# Side-chain swaps in a minibinder against a DinB-like protein

The target is a DinB-like domain-containing protein from unclassified Gemmatimonadota.

Target sequence: MHPRLGELLADADHVRDELLAFVAELTPQQLQVAGPEGGWSVAQHLAHLHLVEQSSVRAMFRALRDARAAGLERESETSSLLGVLAHTGLAQATTKRVAPDFVTPVDAPDVPTARARLSESRAGLRAWGAEADGWALTAVHFPHPALGRLNLYEWVAMIADHERRHLALMRRVIAASASQRGSA

Starting binder: NPYIEEMFEFAINAIGVDPEEVFKFMMLMVFDGGEEPEDPEERKENEEIYEEMKEIKEEYKEEHEQ

Predicted complex (target, then binder):
């Protein structure tokens, strides 16, 4: 695999390994406890991650297909793109994005269901990676409504950093739950 | 947020022609289930982004239901 794409996909898999390790230590009750102030449970965050990855990959396939039909060139650059979205603060979960009427379509799955969904959408990302391998992906971009125009390398980085963001949020859910147990 | 309308147009053509599906995709890209912001300006910004996305979806439906 081309070094640029390979390192970004490996980074996404590293985050997934941390996510799955975190989830593996939770009881079924911890998975389903609502976050502070009526926020999402860990289960709802997991369902959301799957939907974002699945939908992003669908758009990334279309963008790649259109660019290749239009004569996309082979990738000639090998410099690292790790950390390319660090300036956005996405992974740090510093911006609180809660819509006033937002009712997420996500359910609250059990662990086997959540893991199966995450495995399925990650397989989609890997399939996209196999088709994207060796193409000059910097030249292919489409807009992210909050981050601006992202090229296809940056879309892979977004998937990883978005997952980091939600892992941080899920850790806050569990930390808040632990504080509340002392009052029962 | 100069990209909200551009993203809507791309997503309609790229992943589906159902404006409700595209609206849900854009909501997922922008919003999370975290804590409500304490800063009133951040809350107001979130409301404006949400209303802009909703308005773009409804305008598209009106144009394509005639």
């Amino acid at each position: 695999m081309h070094p640029r794409l390979g390192e970004l996909l490996a980074d996404a898999d590293h985050v997934r390994d941390e996510l799955l390790a975190f989830v593996a230590e939770l009881t079924p009750q911890q998975l389903q406890v609502a976050g502070p102030e009526g926020g999402w449970s860990v289960a709802q965050h997991l369902a959301h991650l799957h939907l974002v990855e699945q939908s992003s990959v669908r758009a990334m396939f279309r963008a790649l297909r259109d660019a290749r039909a239009a004569g996309l060139e082979r990738e000639s650059e090998t410099s690292s793109l790790l950390g390319v979205l660090a300036h956005t603060g996405l992974a740090q979960a510093t911006t609180k994005r809660v819509a006033p009427d937002f009712v997420t379509p996500v359910d609250a799955p059990d662990v086997p269901t959540a893991r199966a969904r995450l495995s399925e959408s990650r397989a989609g990302l890997r399939a996209w990676g196999a088709e994207a391998d060796g193409w000059a992906l910097t030249a292919v971009h489409f807009p992210h409504p909050a981050l601006g125009r992202l090229n296809l390398y940056e879309w892979v980085a977004m998937i990883a950093d978005h997952e980091r963001r939600h892992l941080a949020l899920m850790r806050r859910v569990i930390a808040a739950s632990a504080s509340q147990r002392g009052s029962a | 947020n100069p990209y909200i309308e551009e993203m809507f147009e791309f997503a309609i053509n790229a992943i589906g022609v159902d404006p409700e599906e595209v609206f849900k995709f854009m909501m997922l890209m922008v919003f999370d289930g975290g804590e409500e912001p304490e800063d009133p300006e951040e809350r107001k910004e979130n409301e404006e982004i949400y209303e802009e996305m909703k308005e773009i979806k409804e305008e598209y439906k009106e144009e394509h239901e005639q």

Binding has not been measured, and every structure and outcome here is a computational prediction.

## 1. What does arginine do in place of the binder's F31?

F31R is expected to reduce affinity. In the loop after the binder's second helix, phenylalanine lies against target R97, V98 and A99. Arginine instead meets target W40, H48 and T104, and neighboring binder D32 loses its backbone hydrogen bond to target R97. The new contacts apparently cannot replace that close fit.

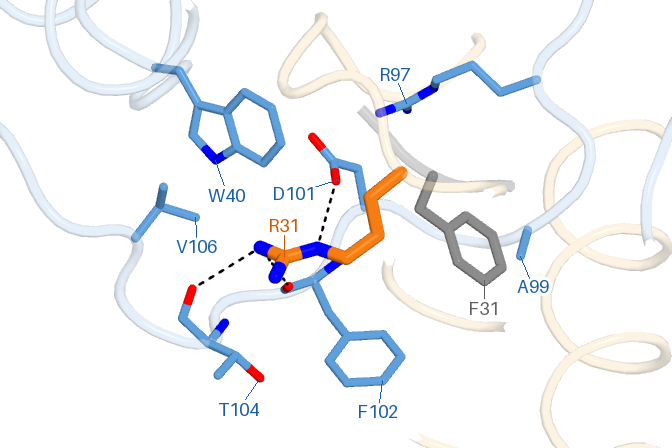
F31R near target W40, R97, A99 and T104, with the old side chain gray, the new one orange and target residues blue. Only one of the repeated predictions is pictured each time, with dashes for its possible hydrogen bonds; some don't hold up in repeat predictions, and the text doesn't count them.

## 2. How does tryptophan fare at N46, in the binder's third helix?

Predicted affinity decreases with N46W. Asparagine hydrogen-bonds to target R97 and to the backbone of K96 and V98 in the same target loop. Tryptophan only rests against V98, probably because its bulky ring cannot reproduce the bonding of a small amide.

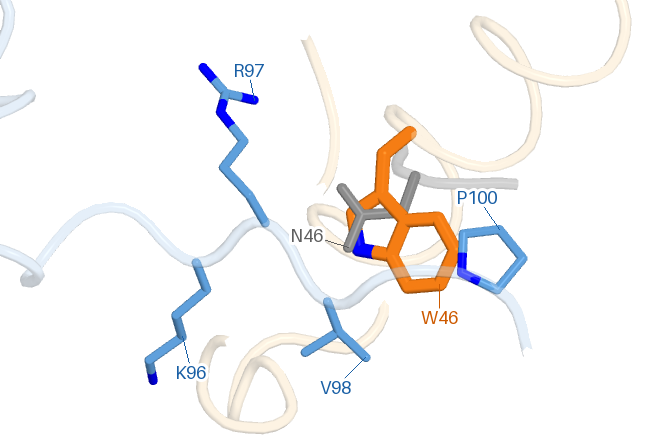
N46W beside target K96, R97, V98 and P100.

## 3. What if the binder's M27 becomes leucine?

M27L leaves predicted affinity about the same, so the starting design remains the incumbent. This second-helix methionine touches target F102, while leucine finds no lasting partner. That contact seems to contribute little.

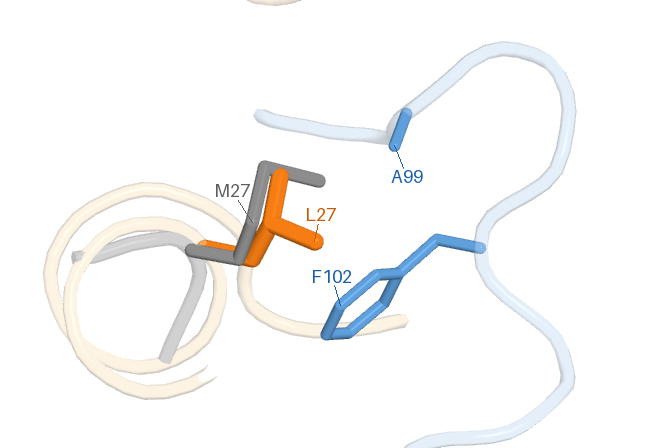
M27L with target A99 and F102.

## 4. Can methionine stand in for the binder's D32?

D32M is computed to be unfavorable. The backbone hydrogen bond from this loop position to target R97 survives, but the salt bridge to target R165 disappears, along with contacts to nearby H166 and L169. Removing the negative charge opposite an arginine is a plausible cause.

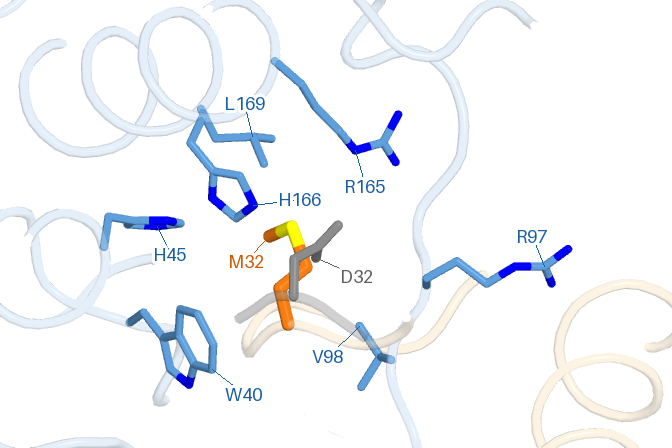
D32M among target R97, R165, H166 and L169.

## 5. What happens with isoleucine at the binder's G33?

By the model, the G33I variant is less likely to bind. This loop glycine makes a backbone-to-backbone hydrogen bond with target W40. Isoleucine touches target W40 and T104 but loses that bond. Glycine allows backbone angles that branched residues resist, which may matter here.

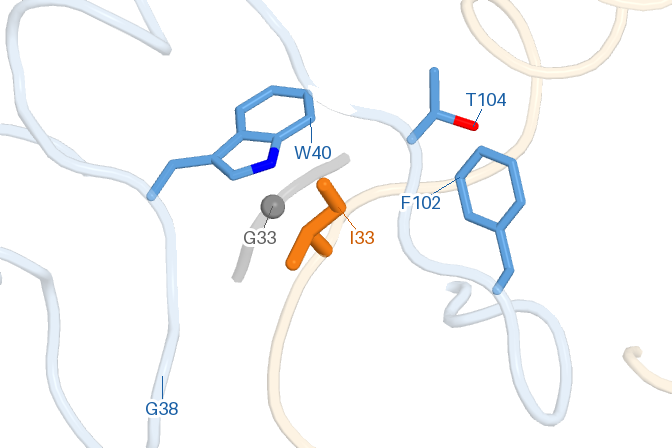
G33I near target G38, W40 and T104.

## 6. Does isoleucine suit the binder's position 50?

Y50I is computed to be roughly neutral and is not kept. The third-helix tyrosine lies against target P100 and D101, and isoleucine retains only P100. Contacts elsewhere come and go, including a loss of binder G33's bond to target W40. A smaller nonpolar group appears adequate against the proline.

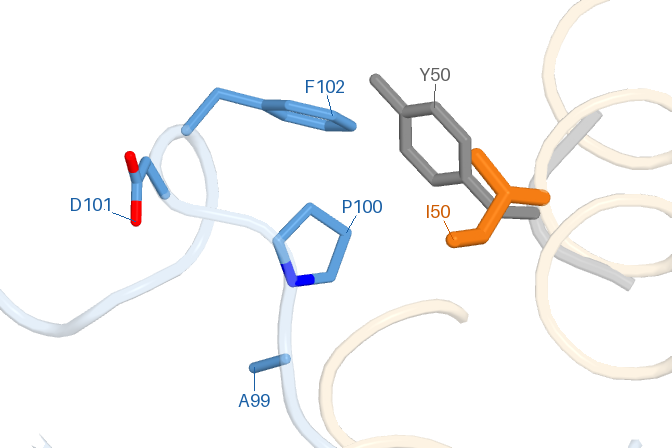
Y50I alongside target P100, D101 and F102.

## 7. How does glutamate compare with the binder's N46?

N46E lowers predicted affinity. Glutamate only grazes target K96, R97 and V98, and asparagine's hydrogen bonds vanish. An acid might look attractive beside lysine and arginine, but its carboxylate cannot donate hydrogen bonds to a backbone as an amide can.

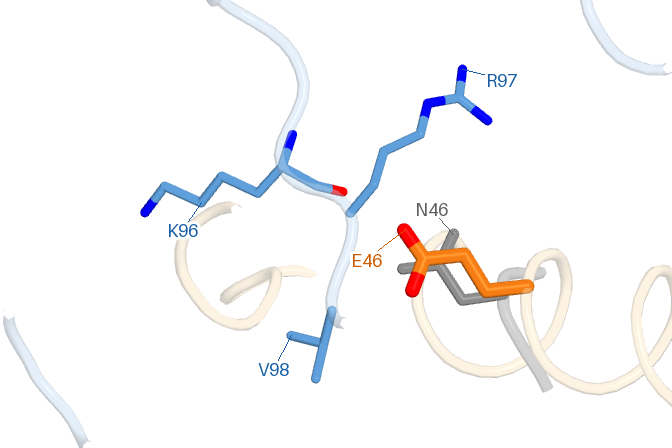
N46E facing target K96, R97 and V98.

## 8. What comes of asparagine at the binder's F25?

The model finds F25N unfavorable. Phenylalanine on the second helix sits against target S55, and asparagine hydrogen-bonds to that serine instead. Polar links to target W40, K96 and R97 are also lost elsewhere. Covering this helix surface seems more valuable than adding a bond that must compete with water.

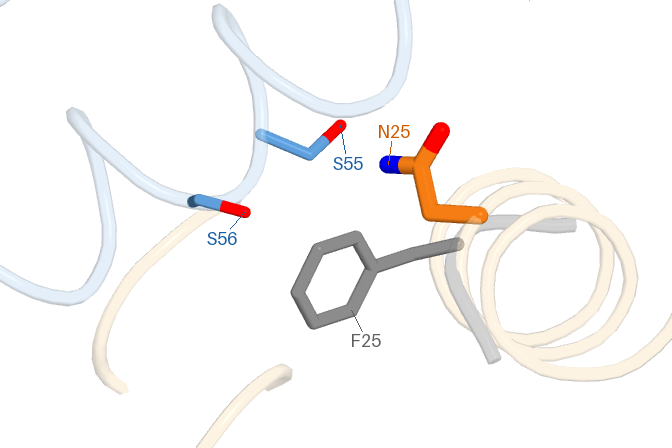
F25N next to target S55 and S56.

## 9. What about an aromatic ring at the binder's G33?

Reduced affinity is expected for G33F. The backbone hydrogen bond to target W40 goes, and phenylalanine merely brushes target W40 and R97. The ring appears to offer little in return for glycine's flexibility.

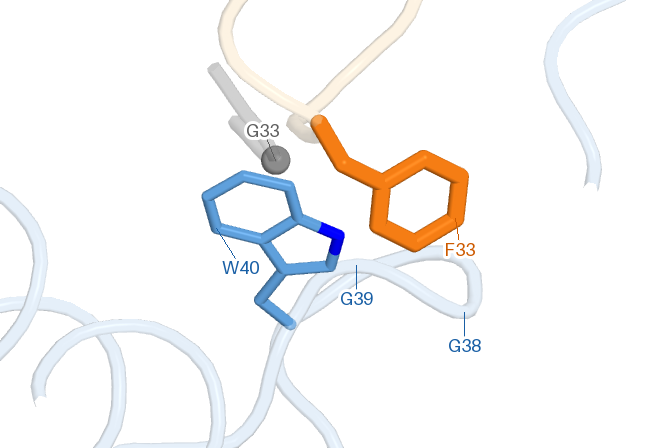
G33F by target G38, G39 and W40.

## 10. And a flexible side chain at the same position?

G33M makes the binder less likely to bind, by the model. Methionine contacts target W40, again without the backbone bond. Branched, aromatic and flexible replacements all fall short. Since Y50I loses the same bond at no clear cost, glycine's small size or backbone freedom probably matters too.

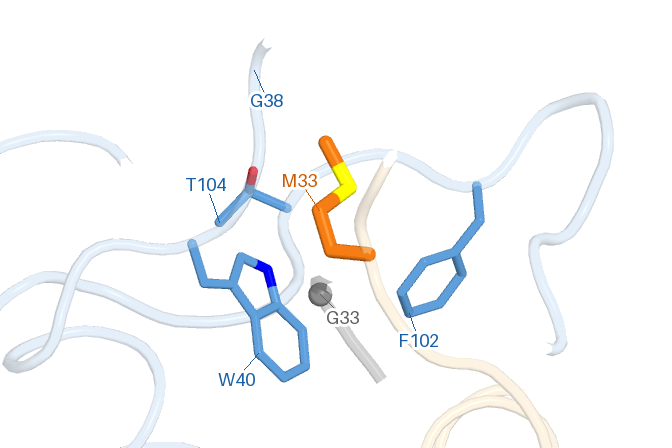
G33M with target W40, F102 and T104.

## 11. What does trimming the binder's N46 to alanine do?

With N46A, predicted affinity decreases. Alanine has no stable contact with the target, leaving none of asparagine's bonds to target K96, R97 and V98. Large, charged and small swaps now share an outcome, pointing to the missing amide as the common cause.

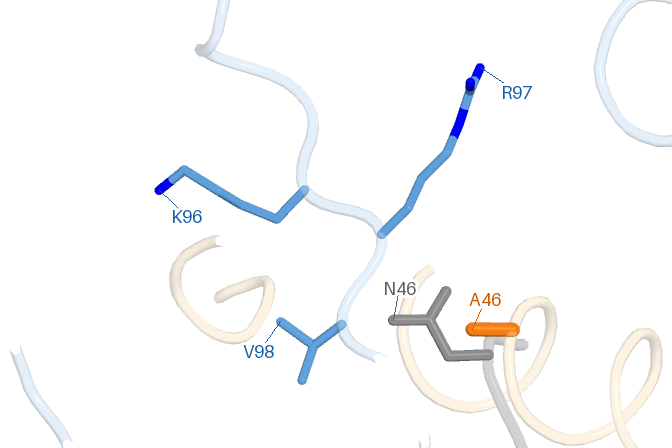
N46A opposite target K96, R97 and V98.

## 12. How does tryptophan compare with the binder's F10?

F10W is expected to enhance affinity, and this variant becomes the incumbent. On the first helix, phenylalanine touches target A59 and F142. Tryptophan keeps both and also reaches target P143, while contacts from binder Y3 and M7 rearrange. The larger ring probably covers this nonpolar patch more fully.

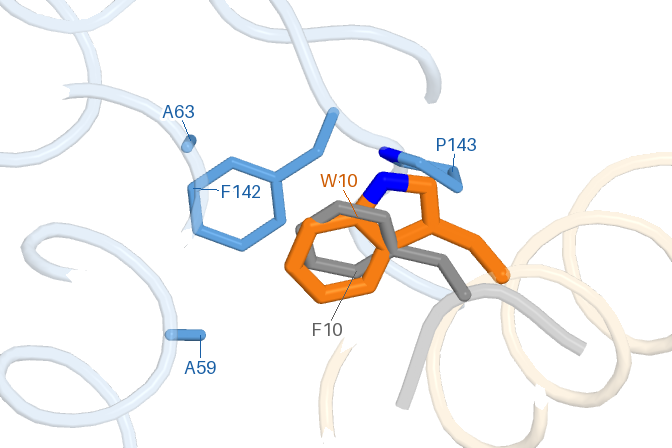
F10W among target A59, A63, F142 and P143.

## 13. Does asparagine suit the binder's position 26?

Added to the F10W incumbent, M26N is computed to be unfavorable. The second-helix methionine only skims target P145, and asparagine makes firmer contact. A polar amide may be poorly suited to the proline ring, and binder N46 loses its bond to target V98, but the contacts give no clear explanation.

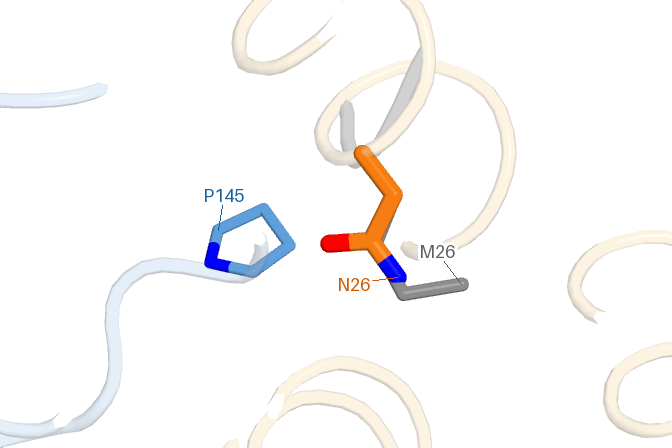
M26N beside target P145.

## 14. What if the binder's D32 grows by a carbon?

Predicted affinity falls with D32E. Glutamate preserves the backbone bond to target R97 and the salt bridge to target R165, but shifts from target L169 to H166. Next door, binder G33 loses its bond to target W40. Together with D32M, this suggests that length matters as well as charge.

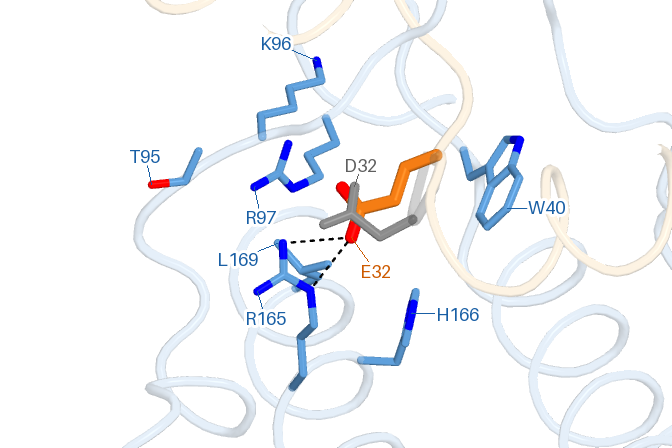
D32E near target W40, R97, R165, H166 and L169.

## 15. Can histidine replace the binder's E21?

The E21H variant is less likely to bind, according to the model. Glutamate on the second helix forms a salt bridge with target R58. Histidine, shorter and mostly uncharged, makes no persistent contact, so the lost charge pair is the likely cost.

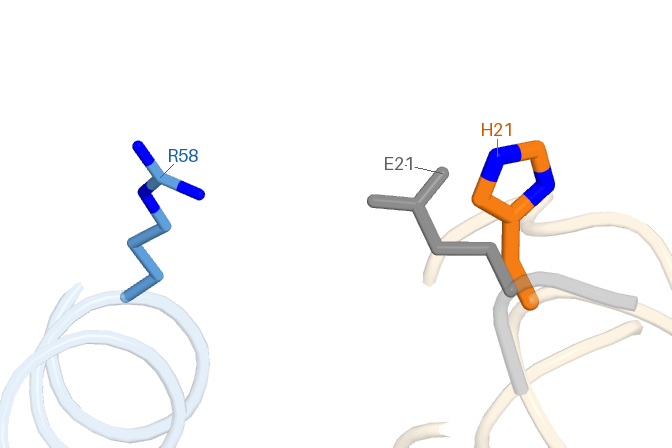
E21H with target R58.

## 16. How does leucine fare at the binder's M29?

Predicted affinity increases with M29L, which joins F10W in the incumbent. This second-helix methionine nestles against target H144, P145, W155 and M158. Leucine keeps all but M158, while binder F25 gains target A59 and binder L28 gains target V52. The more compact side chain may let the helix settle more snugly.

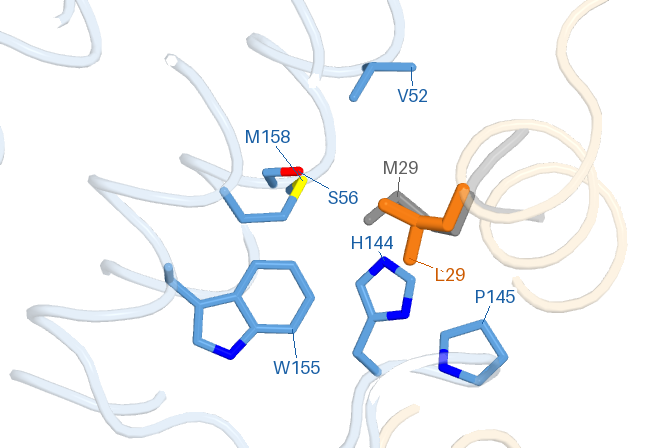
M29L amid target V52, H144, P145, W155 and M158.

## 17. What does phenylalanine do at the binder's M7?

M7F makes no appreciable difference to predicted affinity, and the incumbent stays. The first-helix methionine rests on target P143 and P145, and phenylalanine adds H144 between them. Either nonpolar side chain seems sufficient here.

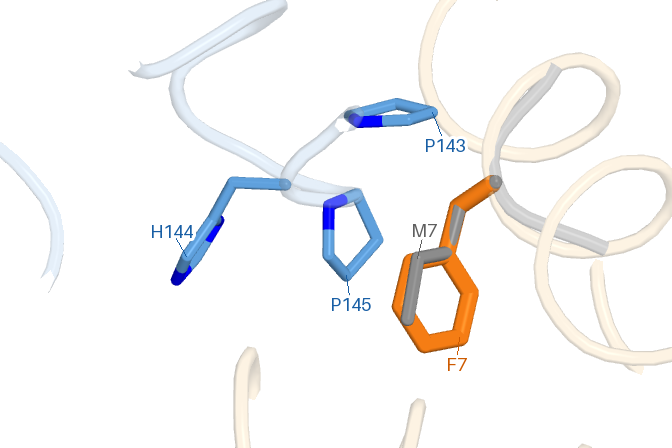
M7F against target P143, H144 and P145.

## 18. What if the binder's V17 becomes phenylalanine?

V17F is expected to reduce affinity. From the loop after the first helix, both residues make only glancing contact with target R58. The contacts do not explain the decline.

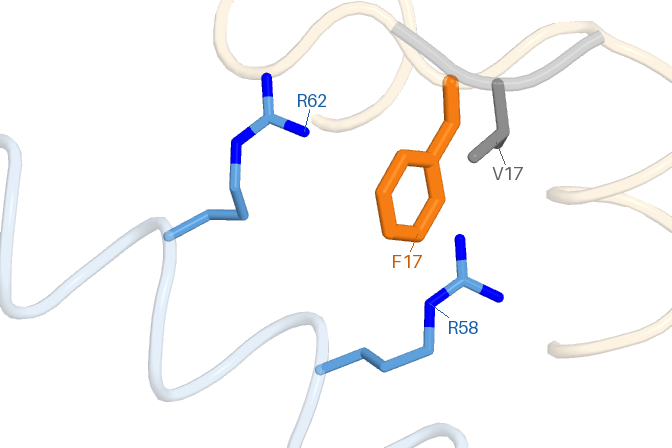
V17F near target R58 and R62.

## What does this target want from a binder?

The best design is F10W+M29L. By the model, it is far more likely to bind than the starting design, and its interface is predicted with confidence.

Final binder: NPYIEEMFEWAINAIGVDPEEVFKFMMLLVFDGGEEPEDPEERKENEEIYEEMKEIKEEYKEEHEQ

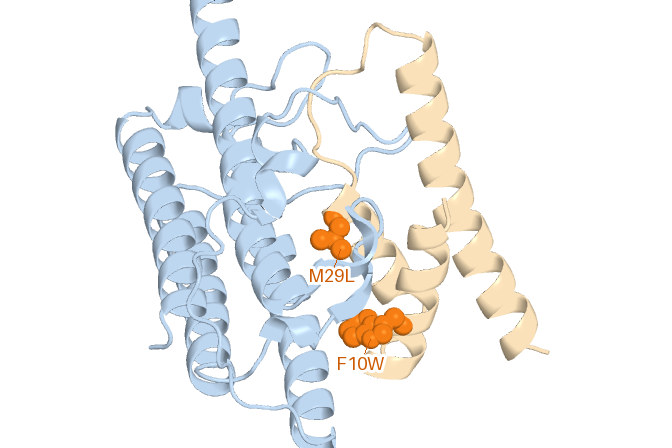
The final complex, with the target pale blue, the binder pale orange and the side chains changed by F10W+M29L as orange spheres.

The predictions favor well-fitted nonpolar side chains on the binder's first two helices: tryptophan at position 10 against target A59, F142 and P143, leucine at 29 against target H144, P145 and W155, and phenylalanine at 25 over target S55. Binder E21 is best left acidic, probably for target R58.

In the following loop and third helix, they favor the original residues. Binder F31 lies along target R97 to A99, the binder's short acid D32 pairs with target R165, and binder G33 meets the backbone of target W40. The amide of binder N46 bonds to target K96 to V98.

The modelled results argue against adding a side chain at binder position 33, lengthening or neutralizing 32, removing the amide at 46, placing asparagine at 25 or 26, or using arginine at 31 or phenylalanine at 17. Binder positions 7, 27 and 50 each tolerate the nonpolar swap tried, with little change in predicted affinity.